The target is an HPr-rel-A system PqqD family protein from Pseudomonadota.

Target sequence, possibly a single domain: MALPRFSALPASALKRVSLGGLEAIYHVPSGITHLLAEPVPDLLDALAQLPPGESVTPAQVLALVAERFDIVGDEPGEAPEAVVAERLAELGALGLVVIARDA

Starting nanobody, numbered sequentially along the chain: EVQLVESGGGLVQPGGSLRLSCTTSTSLDDLYSLGWYRQAPGKQRELVASIRFGRPPKYADSMKGRFTISRDNARNTVFLEMNNLTTEDTAVYYCNAKRAVGYGFKPLYWGQGTQVTVSS

Modelled complex:
Amino acid sequence: MALPRFSALPASALKRVSLGGLEAIYHVPSGITHLLAEPVPDLLDALAQLPPGESVTPAQVLALVAERFDIVGDEPGEAPEAVVAERLAELGALGLVVIARDA
Amino acid sequence: EVQLVESGGGLVQPGGSLRLSCTTSTSLDDLYSLGWYRQAPGKQRELVASIRFGRPPKYADSMKGRFTISRDNARNTVFLEMNNLTTEDTAVYYCNAKRAVGYGFKPLYWGQGTQVTVSS
């Protein structure tokens, strides 16, 4: 099974505005605006601070956000990396992050 | 945003006692958990005690019986009563709060810390 990796969209692809408890995220290529709450802005920020073109695993993203979040799965024994992976996969499905897989 | 302010640290002799306080900017009932952590020089931050609504307080094994965590909801304050202190308890003590947001993420909030020094 290939492990997914994630990277930020180009900075020009998203326009982001804080609305207090939510963030409005406009996806320029599709014209769709999303209203998304924590932890989405923090995940996007974590990817955006990486060197352009760099992709990372969910475990690496977990390390980037660990100072700001305690991350606990829904079931006993669920790895925190899996929780992060699910959220990143959801963002990828919305087109808000880039998903890459090893061959 | 949750702001936390610790107080009550200081210098105490071995065998002595201190009471730490942590006041939050929001109702304690709006938080998932509250707790105390400490960090001695050159060591990793470690849990001291935590409290969560509807659950018994949790303590690190080495603090059990000497430390007591409690809360005063009316004053948005969490306390740590520390008794029979030793030099090994010297550290910066941090108040911690967690909020519950969905999907397994719990935002962490930390105070600036209060120094506890146990020295003869």

All structures and outcomes here are computed, and none has been confirmed by experiment.

Gly104, in the binder's CDR3 loop, makes a backbone-to-backbone hydrogen bond with the target's Val72. If we swap in G104D, does the binder hold on any differently?

Prediction: Yes, it loses hold, and the starting design remains the incumbent, our best so far. The mutant has no reliable pose. The target's Asp74 lies nearby and may repel the added negative charge.

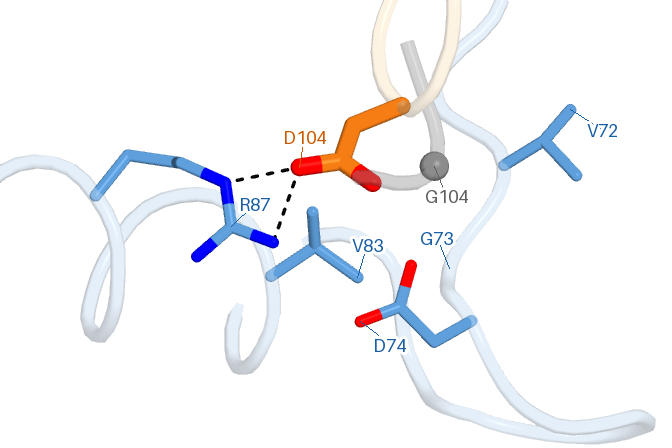
G104D near the target's Val72, Asp74 and Arg87, with the old side chain gray, the new one orange and target residues blue. These views use one predicted model apiece and draw its polar contacts as dashes; the discussion ignores those that don't recur across predictions.

The binder's Lys106, also in CDR3, rests against the target's Asp70 and hydrogen-bonds to it backbone to backbone. Quick check on K106M: gain, loss, or wash?

Prediction: A wash, so the incumbent stays. Methionine keeps both contacts and also touches the target's Val72. The positive charge seems dispensable, as might be expected when the hydrogen bond comes from the main chain.

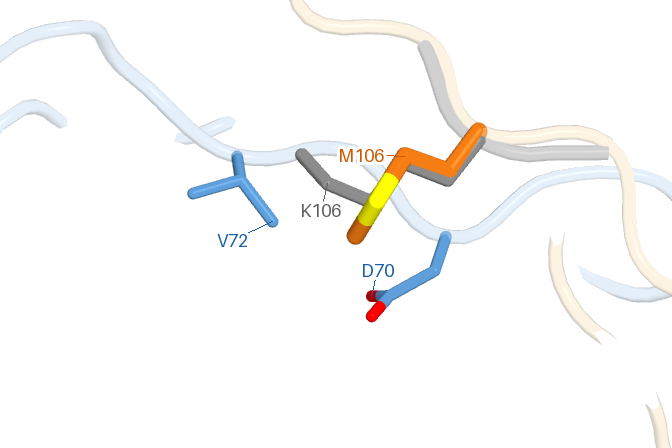
K106M beside the target's Asp70 and Val72.

Does G104E, replacing the binder glycine that pairs with the target's Val72 backbone, improve binding?

Prediction: No, it makes binding worse, and the model cannot place the mutant with confidence. Glutamate reaches farther than aspartate but fares no better, suggesting that their shared negative charge is the trouble.

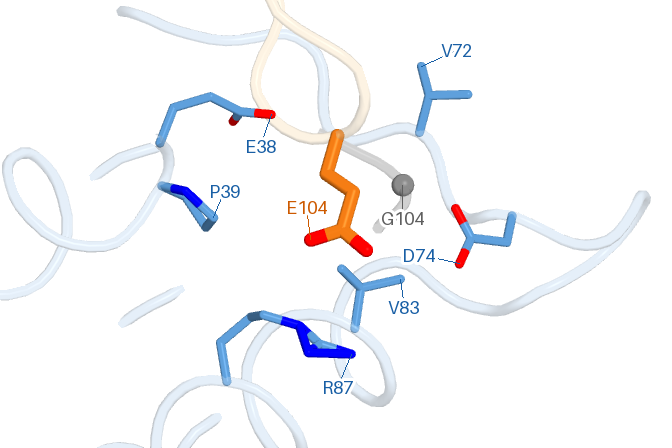
G104E with the target's Val72, Asp74, Val83 and Arg87.

Farther along CDR3, Leu108 lies against the target's Arg68, Phe69 and Asp70, and its backbone hydrogen-bonds to that of Arg68. Does L108G change the binder's hold?

Prediction: Yes, it loses a great deal of hold, and no dependable pose emerges. Glycine could still offer the backbone bond, but it removes the side-chain packing and probably loosens the loop.

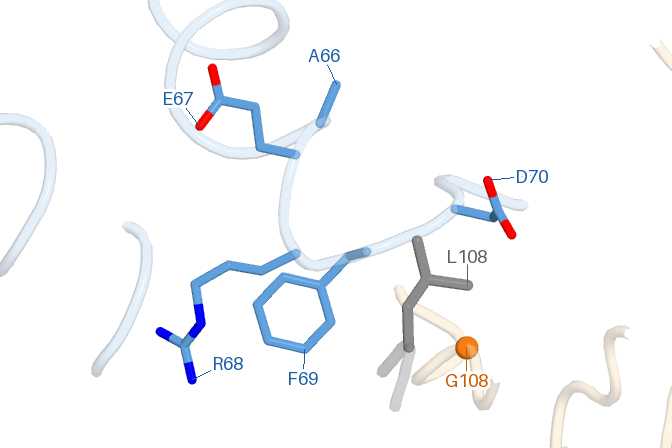
L108G beside the target's Arg68, Phe69 and Asp70.

The binder's Phe105 nestles among the target's Pro39, Leu43, Phe69, Ile71, Val83, Val84 and Arg87. Is F105V a gain, a loss, or a wash?

Prediction: A large loss, with the binding position left uncertain. The ring occupies a mostly hydrophobic pocket, and valine, though also nonpolar, is probably too short to fill it.

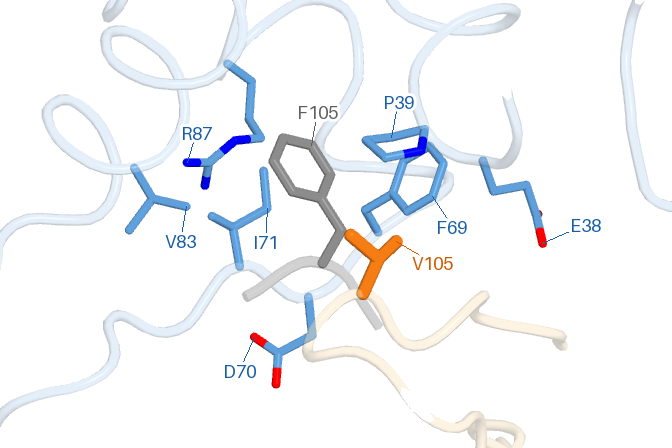
F105V laid onto the earlier design's pose, among the target's Pro39, Phe69, Ile71 and Val83.

Tyr103 in the binder's CDR3 has a backbone hydrogen bond with the target's Arg87. Does Y103W improve binding?

Prediction: No, binding weakens, and the mutant lacks a trustworthy pose. Tryptophan may fit less well than tyrosine, but a bond made through the backbone does little to explain a side-chain preference.

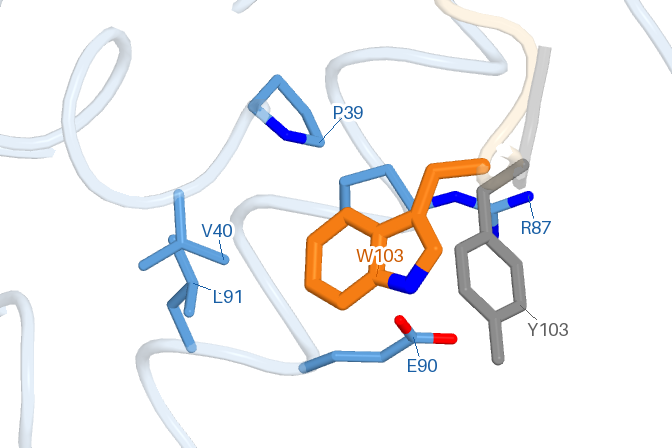
Y103W near the target's Pro39, Arg87 and Glu90.

The binder's Lys106 lies along the target's Asp70, bonded through the backbone. If we swap in K106S, is the hold any different?

Prediction: Yes, it slips, and the model no longer settles on a pose. Since uncharged methionine is tolerated, the likely problem is length: serine offers little to lay against the target.

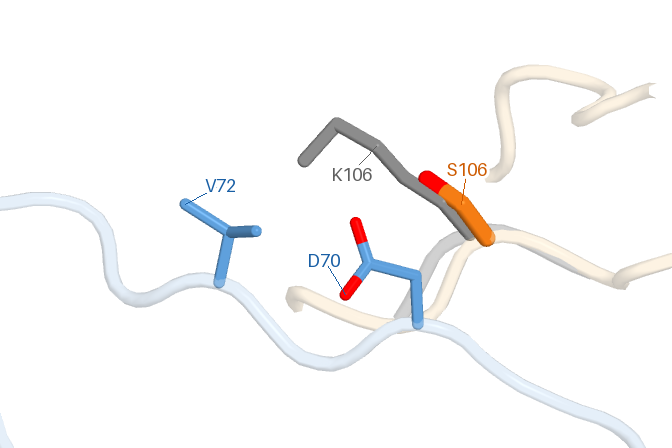
K106S beside the target's Asp70 and Val72.

F105Y adds a hydroxyl to the binder ring that sits among the target's Pro39, Phe69, Ile71 and Val83. Gain, loss, or wash?

Prediction: A heavy loss, with no convincing placement on the target. A buried hydroxyl needs both room and a hydrogen-bond partner, and this pocket may provide neither.

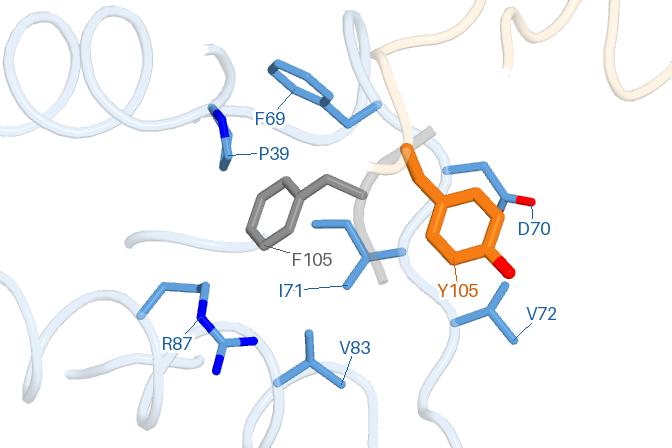
F105Y laid onto the earlier design's pose, with the target's Pro39, Phe69, Ile71 and Val83.

Does Y103M, at the binder residue whose backbone bonds to the target's Arg87, improve binding?

Prediction: No, it makes binding worse and leaves the pose in doubt. Both a larger ring and a flexible chain fall short of tyrosine. Its shape or hydroxyl may matter, though the contacts do not show how.

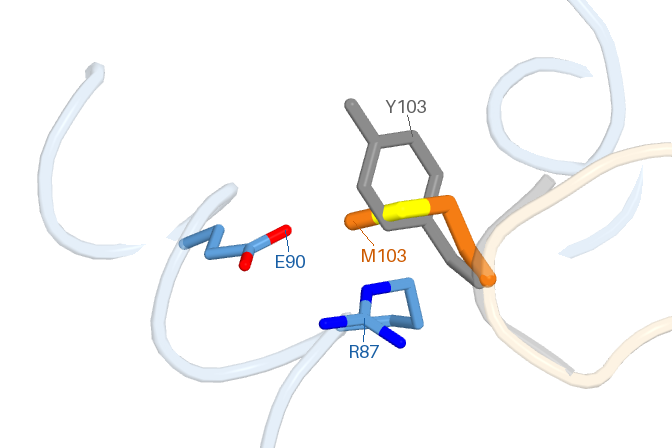
Y103M near the target's Arg87 and Glu90.

The binder's Phe105 reaches into the pocket lined by the target's Leu43, Phe69, Ile71 and their neighbors. Does the F105L mutant hold on any differently?

Prediction: Yes, it loses hold, though less severely than the valine or tyrosine mutants. Its pose is also unreliable. Leucine plausibly supplies some of the needed nonpolar bulk without matching a flat ring.

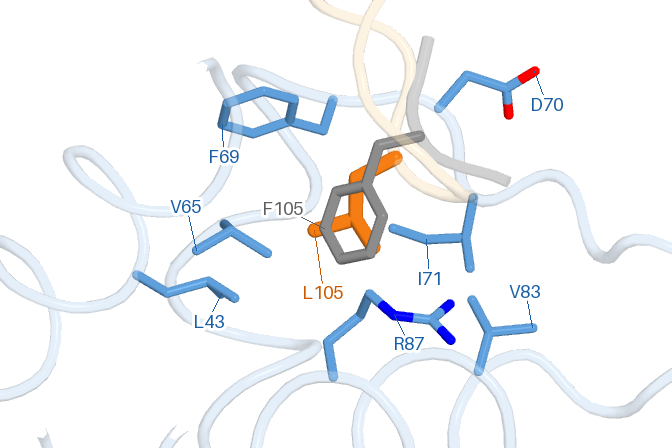
F105L among the target's Leu43, Phe69, Ile71 and Val83.

Quick check on G104R, at the binder glycine hydrogen-bonded to the target's Val72: gain, loss, or wash?

Prediction: A wash, and the incumbent keeps its place. Arginine preserves the backbone bond, touches the target's Asp74 and Val83, and forms salt bridges with Asp74, Glu78 and Glu86. Elsewhere, the binder's framework Arg45 gains a salt bridge to the target's Glu67, and the binder's Tyr103 a hydrogen bond to Asp74.

Meanwhile, the binder's Arg99 loses its salt bridge to the target's Glu38, Phe105 leaves the target's Leu43, and Lys106 stops packing against the target's Asp70. These losses may cancel the gains. Tolerance of arginine suggests that charge, more than size, hurts the acidic mutants here.

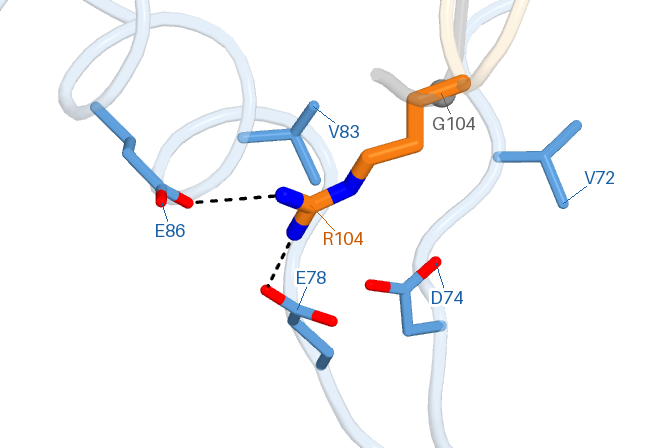
G104R with the target's Val72, Asp74, Glu78, Val83 and Glu86.

Does F105G, which removes the binder's ring from among the target's Pro39, Leu43, Phe69 and Ile71, improve binding?

Prediction: No, it makes binding far worse, and no credible pose remains. Glycine would leave the pocket empty. With every replacement tried here faring worse, phenylalanine looks like a central anchor.

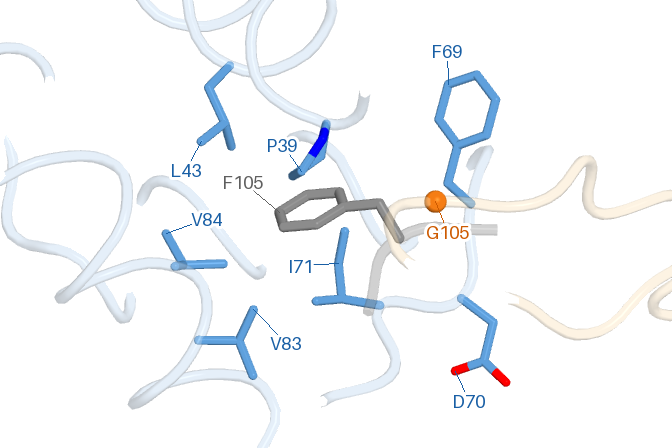
F105G with the target's Pro39, Leu43, Phe69, Ile71 and Val83.

The binder's Leu108 covers the target's Arg68, Phe69 and Asp70. If we swap in L108D, does the hold change?

Prediction: Yes, it weakens sharply, and the model is unsure where the binder sits. Aspartate might pair with the target's Arg68, but it gives up nonpolar surface and brings a like charge toward Asp70, which probably matters more.

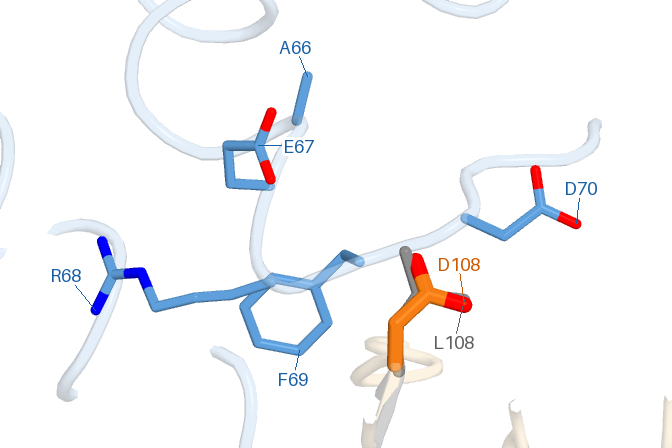
L108D laid onto the earlier design's pose, beside the target's Arg68, Phe69 and Asp70.

L108M puts methionine at the same binder position, where leucine meets the target's Arg68, Phe69 and Asp70. Gain, loss, or wash?

Prediction: A wash, leaving the incumbent unchanged. Methionine retains the same packing and the backbone bond to the target's Arg68. Set against glycine and aspartate, this suggests that a sizable hydrophobic side chain matters more than its exact shape.

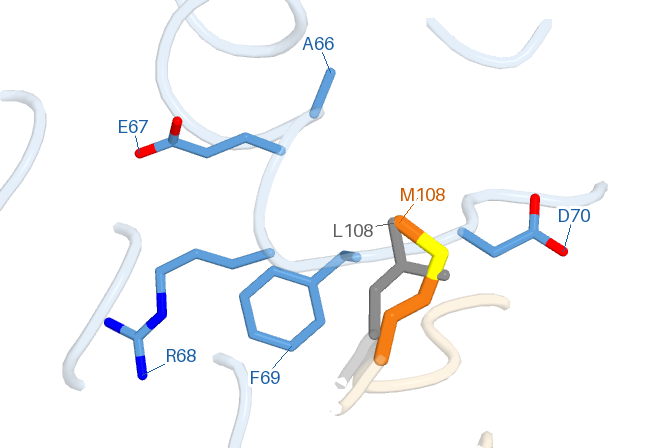
L108M beside the target's Arg68, Phe69 and Asp70.

Arg99, early in the binder's CDR3, forms a salt bridge with the target's Glu38. Does R99Y improve binding?

Prediction: No, binding gets worse, and the mutant cannot be placed reliably. Neutral tyrosine cannot make a salt bridge, so the lost charge pairing is the likely cause.

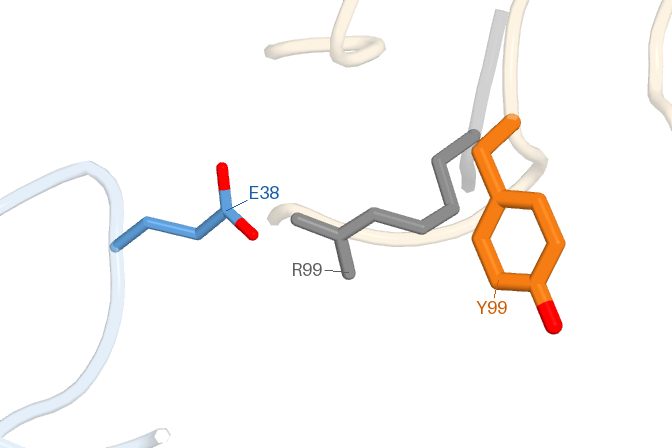
R99Y near the target's Glu38.

Tyr109, at the end of the binder's CDR3, has no consistent contact with the target. Does the Y109F mutant hold on any differently?

Prediction: Yes, it loses hold, and its pose is uncertain. Only a hydroxyl is removed, and the contacts do not explain the effect. That group might help support the loop's shape.

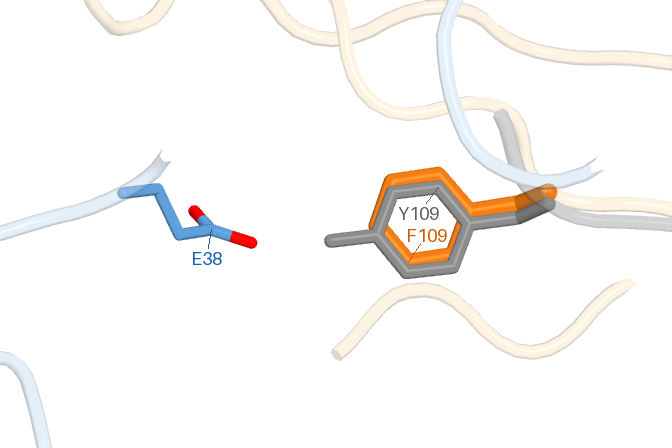
Y109F with the target's Glu38.

Pro107 in the binder's CDR3 rests on the target's Phe69. Quick check on P107R: gain, loss, or wash?

Prediction: A large gain, and this mutant becomes the incumbent. Arginine keeps the Phe69 contact and adds salt bridges to the target's Glu38 and Asp42, while the binder's Phe105 loses touch with the target's Val84. The likely advantage is a long side chain that packs against the aromatic ring while delivering positive charge to two acids.

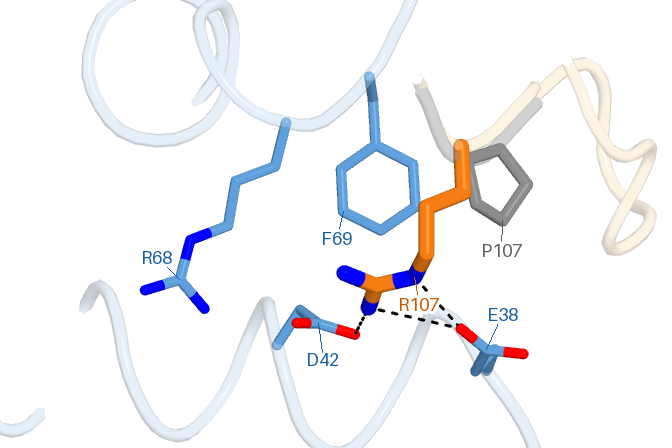
P107R with the target's Glu38, Asp42, Arg68 and Phe69.

The incumbent's Arg107 bridges to the target's Glu38 and Asp42 and leans on Phe69. Does R107H improve binding?

Prediction: No, it binds worse than the incumbent, so arginine stays. Histidine still touches the target's Phe69 and hydrogen-bonds to Glu38, but both salt bridges disappear. It is shorter and mostly uncharged at neutral pH, which probably accounts for the difference.

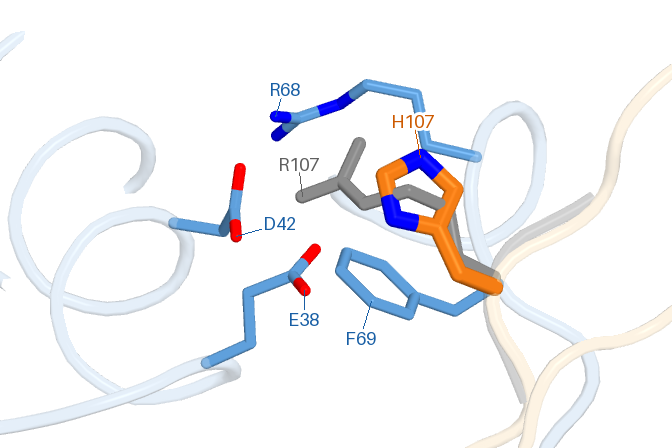
R107H with the target's Glu38, Asp42, Arg68 and Phe69.

Gly102 in the incumbent's CDR3 makes no lasting contact with the target. If we swap in G102A, does the binder hold on any differently?

Prediction: Yes, it holds on better, and the mutation is carried forward with P107R. Ala102 forms a backbone-to-backbone hydrogen bond with the target's Glu38. The binder's Val101 now touches the target's Pro39, while Phe105 loses contact with the target's Leu43. Because the new bond comes from the main chain, alanine probably helps by restricting the loop to a suitable shape.

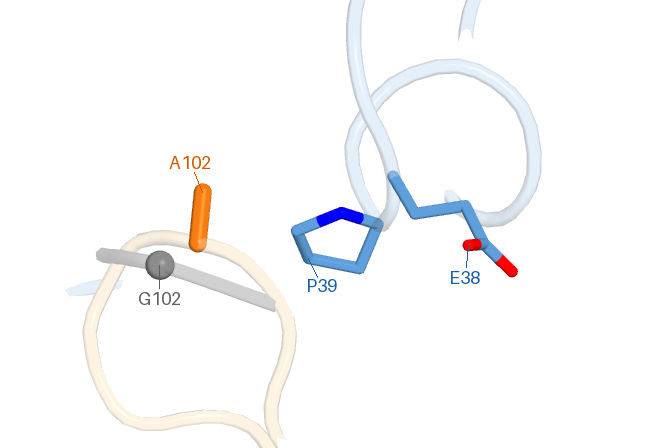
G102A beside the target's Glu38 and Pro39.

The best design overall carries P107R and G102A. It is predicted to bind far better than the starting nanobody, although confidence in its modelled interface is only moderate.

Final sequence: EVQLVESGGGLVQPGGSLRLSCTTSTSLDDLYSLGWYRQAPGKQRELVASIRFGRPPKYADSMKGRFTISRDNARNTVFLEMNNLTTEDTAVYYCNAKRAVAYGFKRLYWGQGTQVTVSS

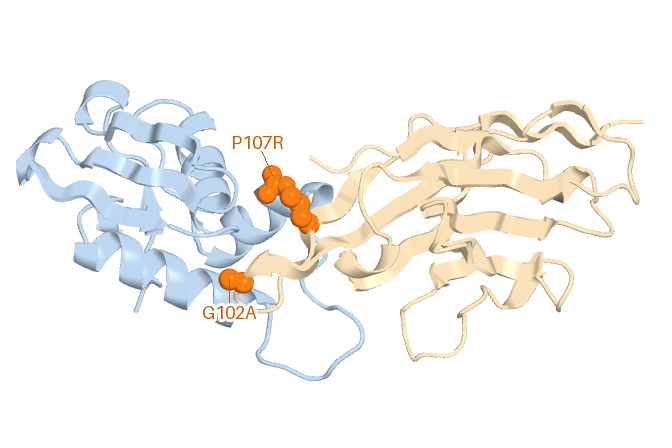
The whole final complex, with the target pale blue, the binder pale orange and the side chains that differ from the start as orange spheres.

The predictions favor a binder whose CDR3 combines hydrophobic anchors, backbone pairing and well-placed positive charge. Binder position 105 wants phenylalanine, which in the final model sits among the target's Pro39, Phe69, Ile71 and Val83. Position 108 wants leucine or methionine over the target's Arg68, Phe69 and Asp70, and position 106 a long side chain such as lysine or methionine. Their backbones pair with the target's Arg68 and Asp70, respectively, while alanine at binder position 102 appears to encourage a further backbone bond to Glu38.

Arginine is favored at binder position 107, where it reaches the target's Glu38 and Asp42 despite the like charge of Arg68 nearby, and at position 99, which also pairs with Glu38. The final model has further salt bridges that no mutant tests: the binder's Lys98 with the target's Asp70, and from CDR2, Arg52 with the target's Asp74 and Glu75 and Lys58 with Asp74.

On the binder, the predictions argue against acids at 104 or 108, glycine at 108, serine at 106, and a smaller or hydroxyl-bearing residue at 105. They also favor keeping Tyr103, which ends up against the target's Pro39 and Arg87, and Tyr109, whose role is unexplained. Extra salt bridges do not guarantee a predicted gain: arginine at 104 adds them as other contacts are lost and only matches glycine.